The surface that this nanobody covers on its target, a carrier domain-containing protein, is part helix and part loop, with aliphatic and aromatic side chains lying alongside acidic ones. All structures and binding outcomes described here are computed predictions, and none comes from an experiment.

Target sequence: MSARLRIIAAMKQIAEEQKVKLPPLADDLTLNETGFDSLAFAILVARLEDDLGVDPFTLAEDAVFPHTVGDFIRAYENVPA

Starting nanobody: EVQLVESGGGLVQPGGSLRLSCAASGFRSFSRSAIGWVRRAPGKGEELVATIYVSNGKTWYADSVKGRFTISADISKNTAYLQMNSLRVEDTAVYYCAKVIQLFPDQLLFAYWGQGTLVTVSS

In silico complex, binder last:
Amino acid sequence: MSARLRIIAAMKQIAEEQKVKLPPLADDLTLNETGFDSLAFAILVARLEDDLGVDPFTLAEDAVFPHTVGDFIRAYENVPA
Amino acid sequence: EVQLVESGGGLVQPGGSLRLSCAASGFRSFSRSAIGWVRRAPGKGEELVATIYVSNGKTWYADSVKGRFTISADISKNTAYLQMNSLRVEDTAVYYCAKVIQLFPDQLLFAYWGQGTLVTVSS
């Protein structure tokens, strides 16, 4: 299963658990528009680290901060294993 | 599974010292992680006390503890430490360690919170 599909599934699962009504997860949807709060994002990143084995957001130097869902997904797709 | 476990809290007099430990397990790369200590005092919100980027040892301290507290990490033991010196009554709080995640440029997120360790500073 692709990283994209796993990430979208994780966002939907966490939204259900946190009672967030997700809009359609298009690549141009901003992270702020998802309705996730800081707790939801922390849970998401932690689960994706466990599932995908990569951690694109812990390194502070030269960090590229995602603005959209598409940016967020690409951060995981572009991290060397 | 990733876990952070705090220890080292206790009762101490003003001016005393304590060393807190944050033992990590299950991390894919502790050396590439950032670890932070956050405290919650009764009737107050959470306060970020100190952070460390384990890979290069870069640290940050809140003004309220600067000069008195020292954060460090030992990669061989997968453990971060908070050395607390010159303790004051206002340092009384439950201290938590967490993995620091930066998803937004102006906001830190914190993951893998432990149960916390109580520090009481009292005469």

Residues are numbered sequentially along each chain, without an antibody numbering scheme. Each variant mutates the running best, initially the starting nanobody, and is compared with it.

## Variant 1: L103->I

The prediction for L103->I, in CDR3, is that binding stays flat. Leucine lies against target L31, F41, F57, P66 and F72; isoleucine gives up L31 and F72 and reaches V45. Elsewhere, binder A34 and V100 gain contacts with the target loop at T58 and L59. The gains may offset the losses, and leucine stays.

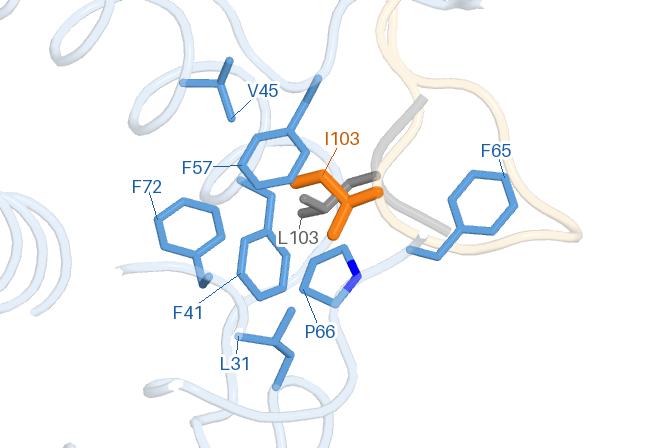
L103->I near target L31, F41, V45 and F57, with the old side chain in gray, the new one in orange and target residues in blue. Each close-up shows one of several predicted models, with close polar atoms joined by dashes; some don't hold up in repeat predictions, and the text doesn't count them.

## Variant 2: V100->Y + I101->F + L103->E

With V100->Y + I101->F + L103->E, all in CDR3, the nanobody is predicted to bind far more loosely. Beforehand, V100 grazes target T58, I101 meets target V45, and L103 occupies the hydrophobic patch around target F41. The variant has no reliable placement and is dropped. Burying a glutamate is plausibly costly, but its effect cannot be separated from that of the new rings.

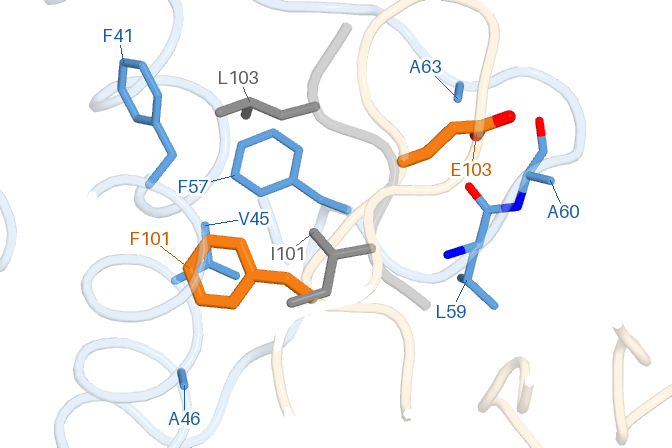
L103->E and I101->F, laid onto the earlier design's pose, near target F41, V45 and F57.

## Variant 3: Y53->I

If Y53->I is made in CDR2, the nanobody is expected to bind better. Tyrosine only skims target T58 and A60, whereas isoleucine rests against L59 and A60. Binder A34 and V100 also gain contact with target L59, and binder I101 with target F57. A compact aliphatic side chain seems to let this target loop sit closer. The variant becomes the running best.

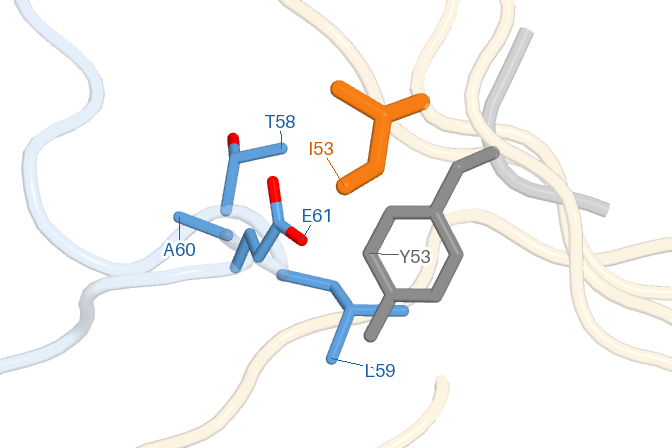
Y53->I beside target T58, L59, A60 and E61.

## Variant 4: V100->N

For V100->N, in CDR3, predicted binding is sharply down. Valine lies against target L59, and their backbones share a hydrogen bond. With asparagine, no dependable bound arrangement emerges. Asparagine could in principle make the same backbone bond, so the likelier problem is a polar amide beside the leucine side chain. Valine is retained.

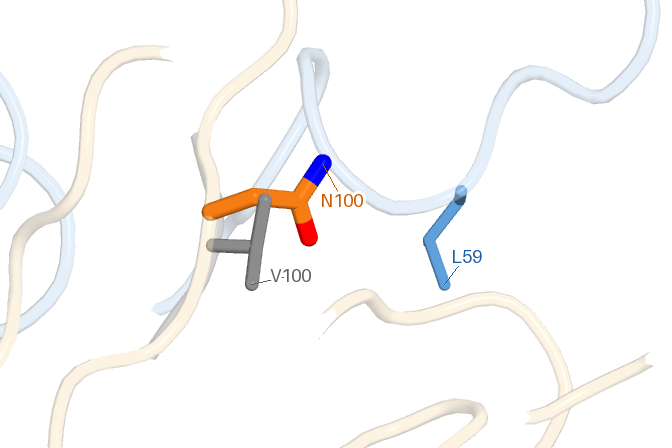
V100->N beside target L59.

## Variant 5: F104->T

With F104->T in CDR3, the modelled nanobody binds much more loosely. Phenylalanine covers target L31 and F41, while the threonine variant cannot be placed with confidence. A small, hydroxyl-bearing side chain probably matches these nonpolar surroundings poorly, and the mutation is set aside.

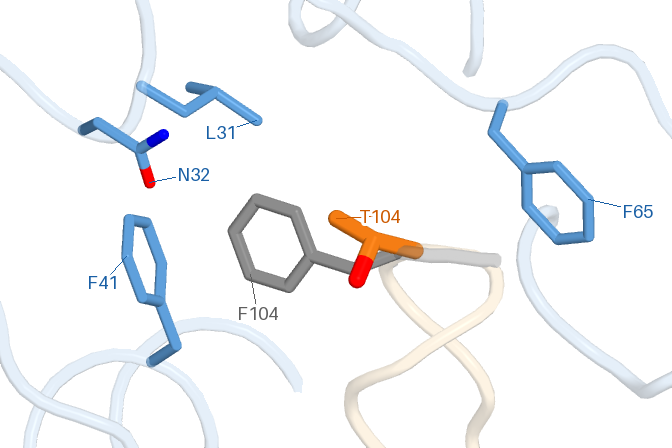
F104->T near target L31, N32, F41 and F65.

## Variant 6: F27->I + T51->Y + I53->L

If F27->I + T51->Y + I53->L are made together, the nanobody is predicted to bind better. Position 27, in CDR1, has no lasting target contact before or after. In CDR2, Y51 touches target L59 as threonine does, and L53 keeps target L59 but lets go of A60. Binder L108 now reaches L59 too. Fuller enclosure of that leucine may explain the gain, although no single mutation can be credited. All three pass into the running best.

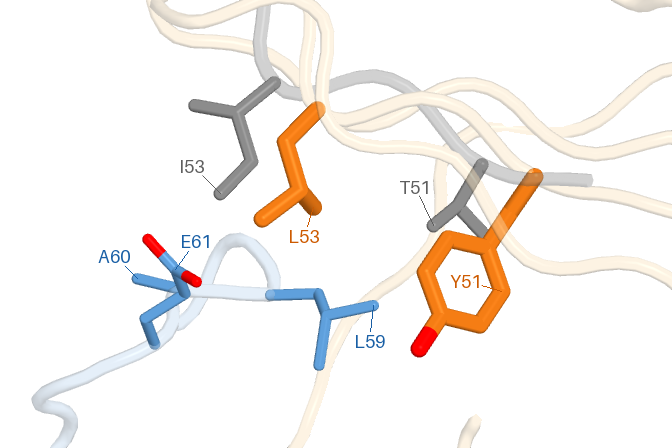
I53->L and T51->Y near target L59, A60 and E61.

## Variant 7: Y112->H

The prediction for Y112->H, at the end of CDR3, is that binding rises greatly. Tyrosine lies against target A46 and E49, hydrogen bonding to E49 and to the A46 backbone. Histidine keeps the A46 packing and the E49 bond. The additions come from the binder's framework: E1 meets target D50, while V2 touches target E49 and makes a backbone hydrogen bond to D50. The smaller ring may let the nanobody's N terminus approach the helix. H112 is carried forward.

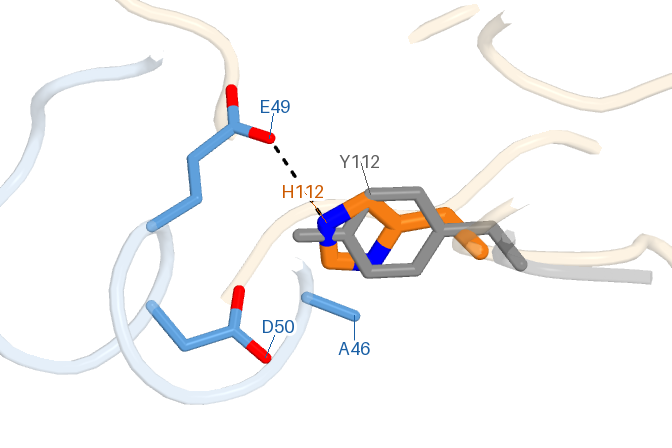
Y112->H beside target A46, E49 and D50.

## Variant 8: L108->P

With L108->P in CDR3, the nanobody is computed to bind more loosely. Leucine touches target L59, and proline finds no stable partner. Binder N56 also loses its hydrogen bond to target E61, and binder A111 leaves target A46, although binder L103 gains target P66. Proline may both uncover L59 and alter the CDR3 backbone. Leucine stays.

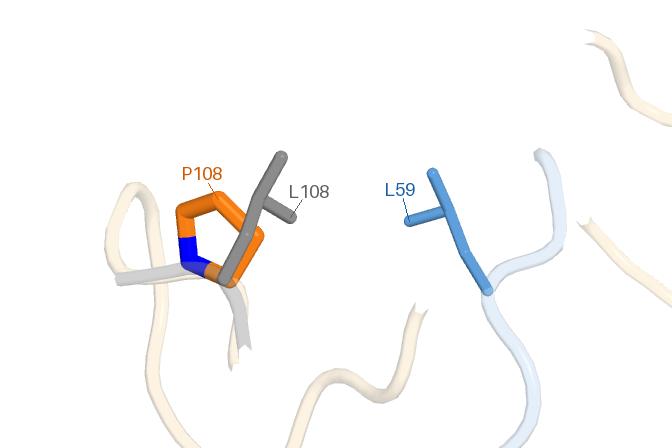
L108->P beside target L59.

## Variant 9: R28->K

If R28->K is made in CDR1, the nanobody is expected to bind about equally well. Either side chain only brushes target G53 and A81. Exchanging one long, positive residue for another at so marginal a contact apparently matters little, and the running best keeps arginine.

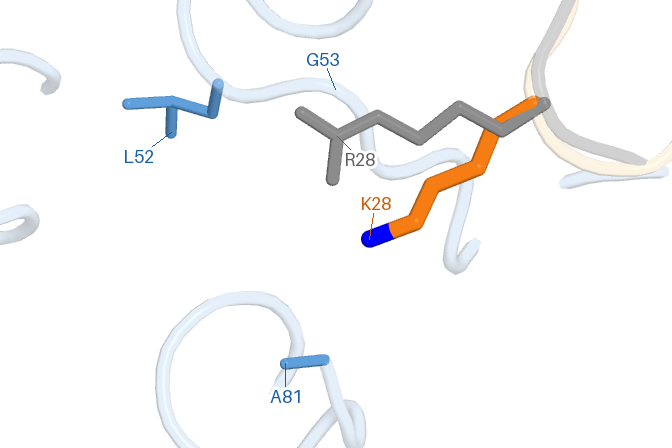
R28->K near target L52, G53 and A81.

## Variant 10: L109->P

For L109->P, in CDR3, computed binding falls steeply. Leucine rests on S38 and F41 of the target helix. Proline keeps S38 but trades F41 for A42, which binder I101 now touches as well. Contact with a small alanine is probably poor compensation for leaving an aromatic ring, and proline may also strain the loop. The mutation is not kept.

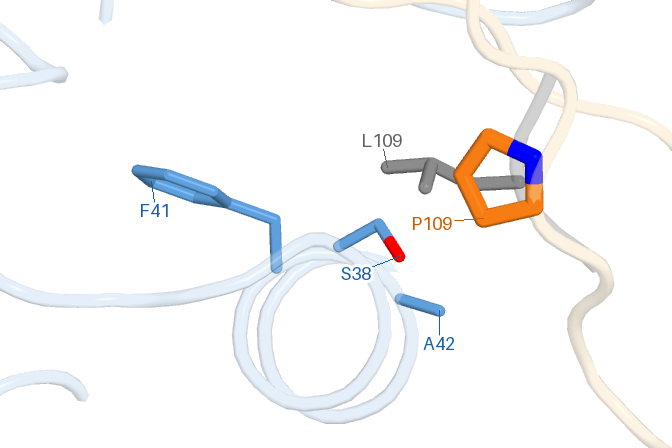
L109->P against target S38, F41 and A42.

## Variant 11: P105->A + L109->F + F110->V

With P105->A + L109->F + F110->V in CDR3, predicted binding is far looser. Position 105 still meets target F65, F109 keeps target S38 and F41 and adds A42, and position 110 still only grazes A42. These contacts do not explain the loss. A change in loop shape or rigidity is possible, but no one mutation can be blamed, and none is carried forward.

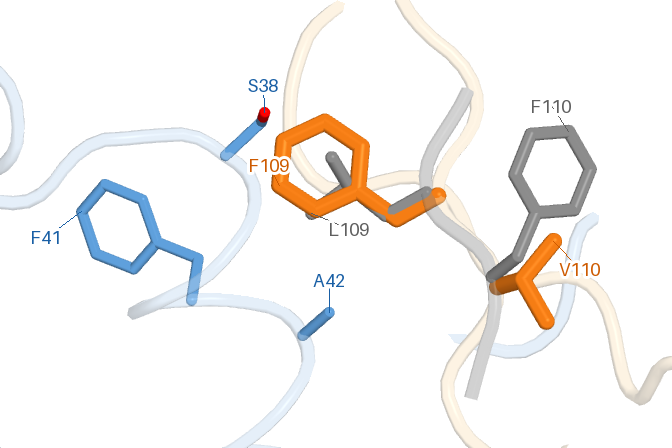
L109->F and F110->V near target S38, F41 and A42.

## Variant 12: H112->L

If H112->L is made in CDR3, the nanobody is predicted to bind far worse. Leucine still touches target A46 but cannot supply histidine's hydrogen bond to target E49. Binder E1 and A111 also lose their contacts with target D50 and A46, respectively. Nonpolar bulk alone appears insufficient beside this acidic stretch, and histidine remains.

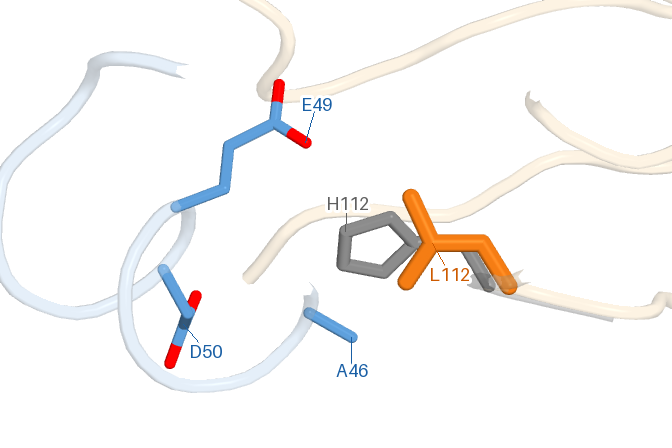
H112->L beside target A46, E49 and D50.

## Variant 13: N56->Y + I101->K + L109->T

The prediction for N56->Y + I101->K + L109->T, spanning CDR2 and CDR3, is a large drop in binding. The nanobody shifts on the target. Position 56 exchanges a hydrogen bond to target E61 for contact with I43, position 101 leaves target V45 and F57 and merely skims S38, and position 109 comes away from target S38 and F41. Binder A34 loses its bond to target T58, and binder K58 its packing against target E61. Charge and polarity at formerly hydrophobic contacts are plausible causes, though their effects are not separated. The variant is dropped.

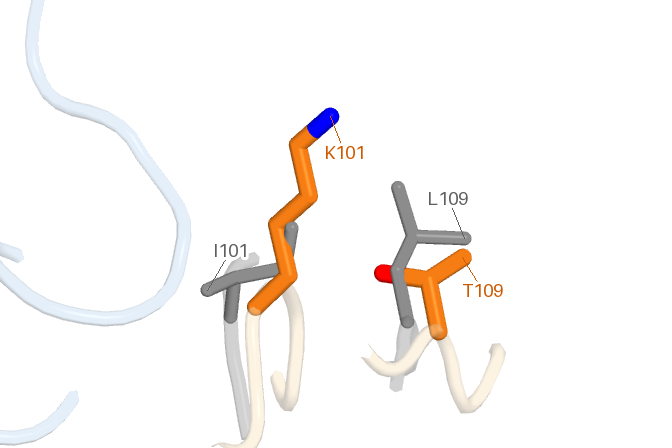
I101->K and L109->T, with the old binder laid onto the new pose and no target residue near enough to draw.

## Variant 14: L53->W

With L53->W in CDR2, the nanobody is expected to bind more loosely. Tryptophan preserves leucine's contact with target L59, hydrogen bonds to that residue's backbone and reaches target E61. Binder N56, however, loses its hydrogen bond to E61. The large ring may disturb its neighbor, which would fit the earlier preference for isoleucine over tyrosine here. Leucine is retained.

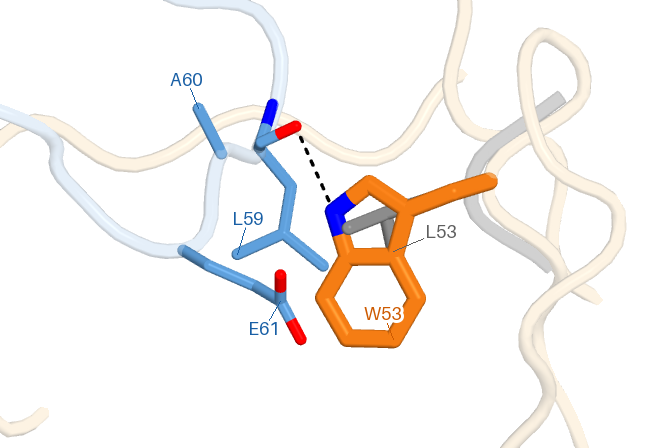
L53->W beside target L59, A60 and E61.

## Variant 15: A34->N + K58->V + V100->W

If A34->N + K58->V + V100->W are made, one in each CDR, modelled binding is far worse. N34 touches target T58 but lacks alanine's backbone bond to it and its contact with target L59. V58 forfeits lysine's salt bridge to target E61. W100 still meets L59, without valine's backbone bond. Binder Y51 and L108 also leave L59, and binder N56 loses its bond to E61. The hold on this whole target loop seems to loosen, with no single cause isolated, and the running best stands.

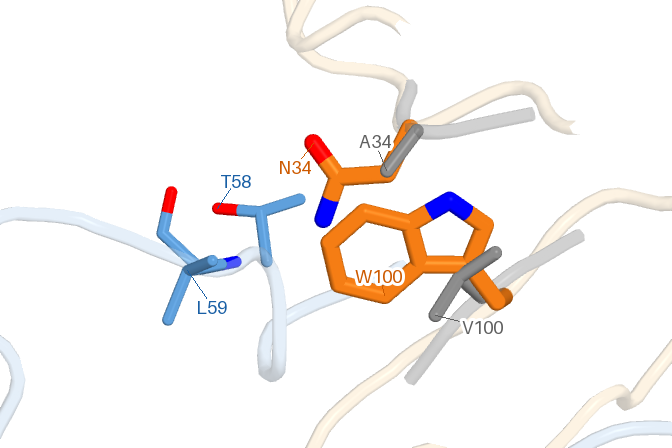
A34->N and V100->W near target T58 and L59.

## Variant 16: Q107->S

For Q107->S, in CDR3, predicted binding is essentially level. Glutamine makes only glancing contact with target S38, and the shorter serine has no persistent partner. There seems to be little to lose at this position, and glutamine stays.

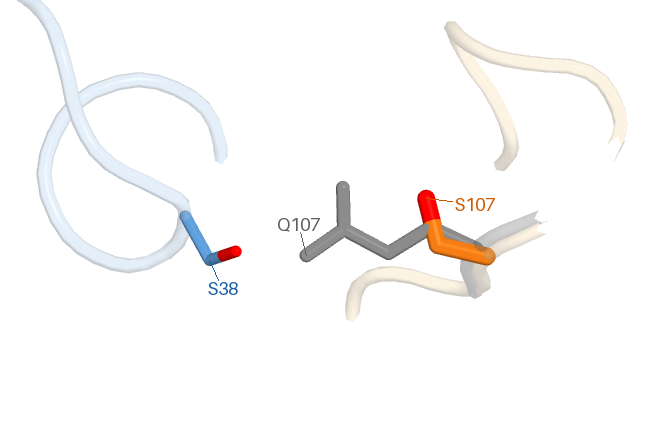
Q107->S near target S38.

## Variant 17: H112->D

With H112->D in CDR3, the nanobody is predicted to bind more loosely. Histidine's contact with target A46 and bond to target E49 give way to a negative charge close to E49 and D50. Binder E1 and A111 lose their packing, and binder A34 its bond to target T58. Repulsion is a likely contributor, though the contacts do not explain why aspartate costs less than leucine. Histidine is kept.

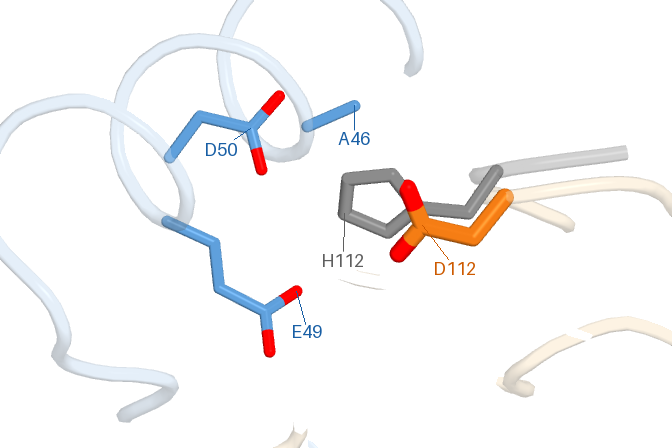
H112->D beside target A46, E49 and D50.

## Variant 18: F104->I

If F104->I is made in CDR3, the nanobody is expected to bind about as well as the running best. Isoleucine gives up phenylalanine's contacts with target L31 and F41 and only brushes target F65, so those contacts appear dispensable. Since the similarly branched threonine fares far worse, nonpolar character may matter more here than the ring does. Phenylalanine remains.

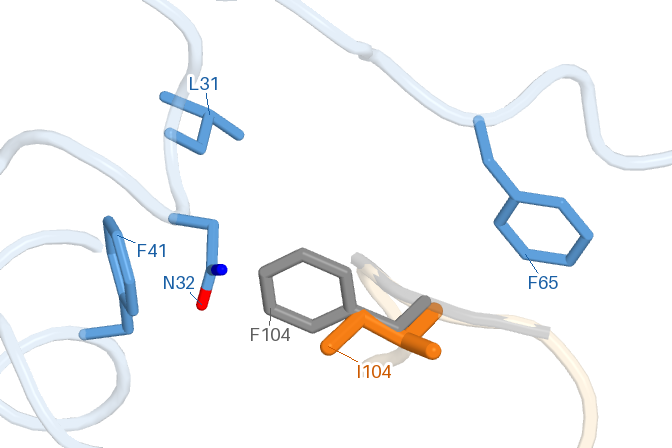
F104->I near target L31, N32, F41 and F65.

## What the target favors

The best design overall is variant 7, which differs from the start by F27->I + T51->Y + Y53->L + Y112->H. It is predicted to bind far better than the starting nanobody, and its interface is modelled with confidence.

Final nanobody: EVQLVESGGGLVQPGGSLRLSCAASGIRSFSRSAIGWVRRAPGKGEELVAYILVSNGKTWYADSVKGRFTISADISKNTAYLQMNSLRVEDTAVYYCAKVIQLFPDQLLFAHWGQGTLVTVSS

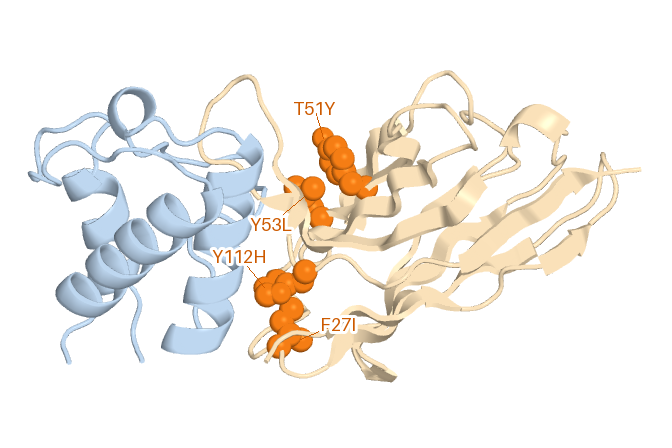
The whole final complex, with the target in pale blue, the binder in pale orange and the side chains that differ from the start as orange spheres.

Over the hydrophobic patch around target F41, V45 and F57, the predictions favor nonpolar CDR3 side chains: I101, L103, F104 and L109. Isoleucine serves about equally well at 103 or 104. Threonine at 104 is strongly disfavored, as are the combinations that put a charge at 101 or 103.

Along the target loop from F57 to E61, the favored design makes backbone hydrogen bonds through binder A34, V100 and Q102 and surrounds target L59 with those residues, Y51, L53 and L108. Binder position 53 does better with an aliphatic side chain than a large aromatic one, and position 100 far better with valine than asparagine. Binder N56 and K58 give target E61 a hydrogen bond and a countercharge.

At the acidic edge, binder K99 pairs with target E49 and D55, and the predictions favor histidine at 112, a compact hydrogen-bonding partner for E49, over tyrosine, leucine or aspartate. Peripheral binder positions 28 and 107 tolerate the mild changes tried. The features to avoid, by these predictions, are proline at 108 or 109, polar replacements at the nonpolar contacts, and a negative charge at 112 facing target E49 and D50.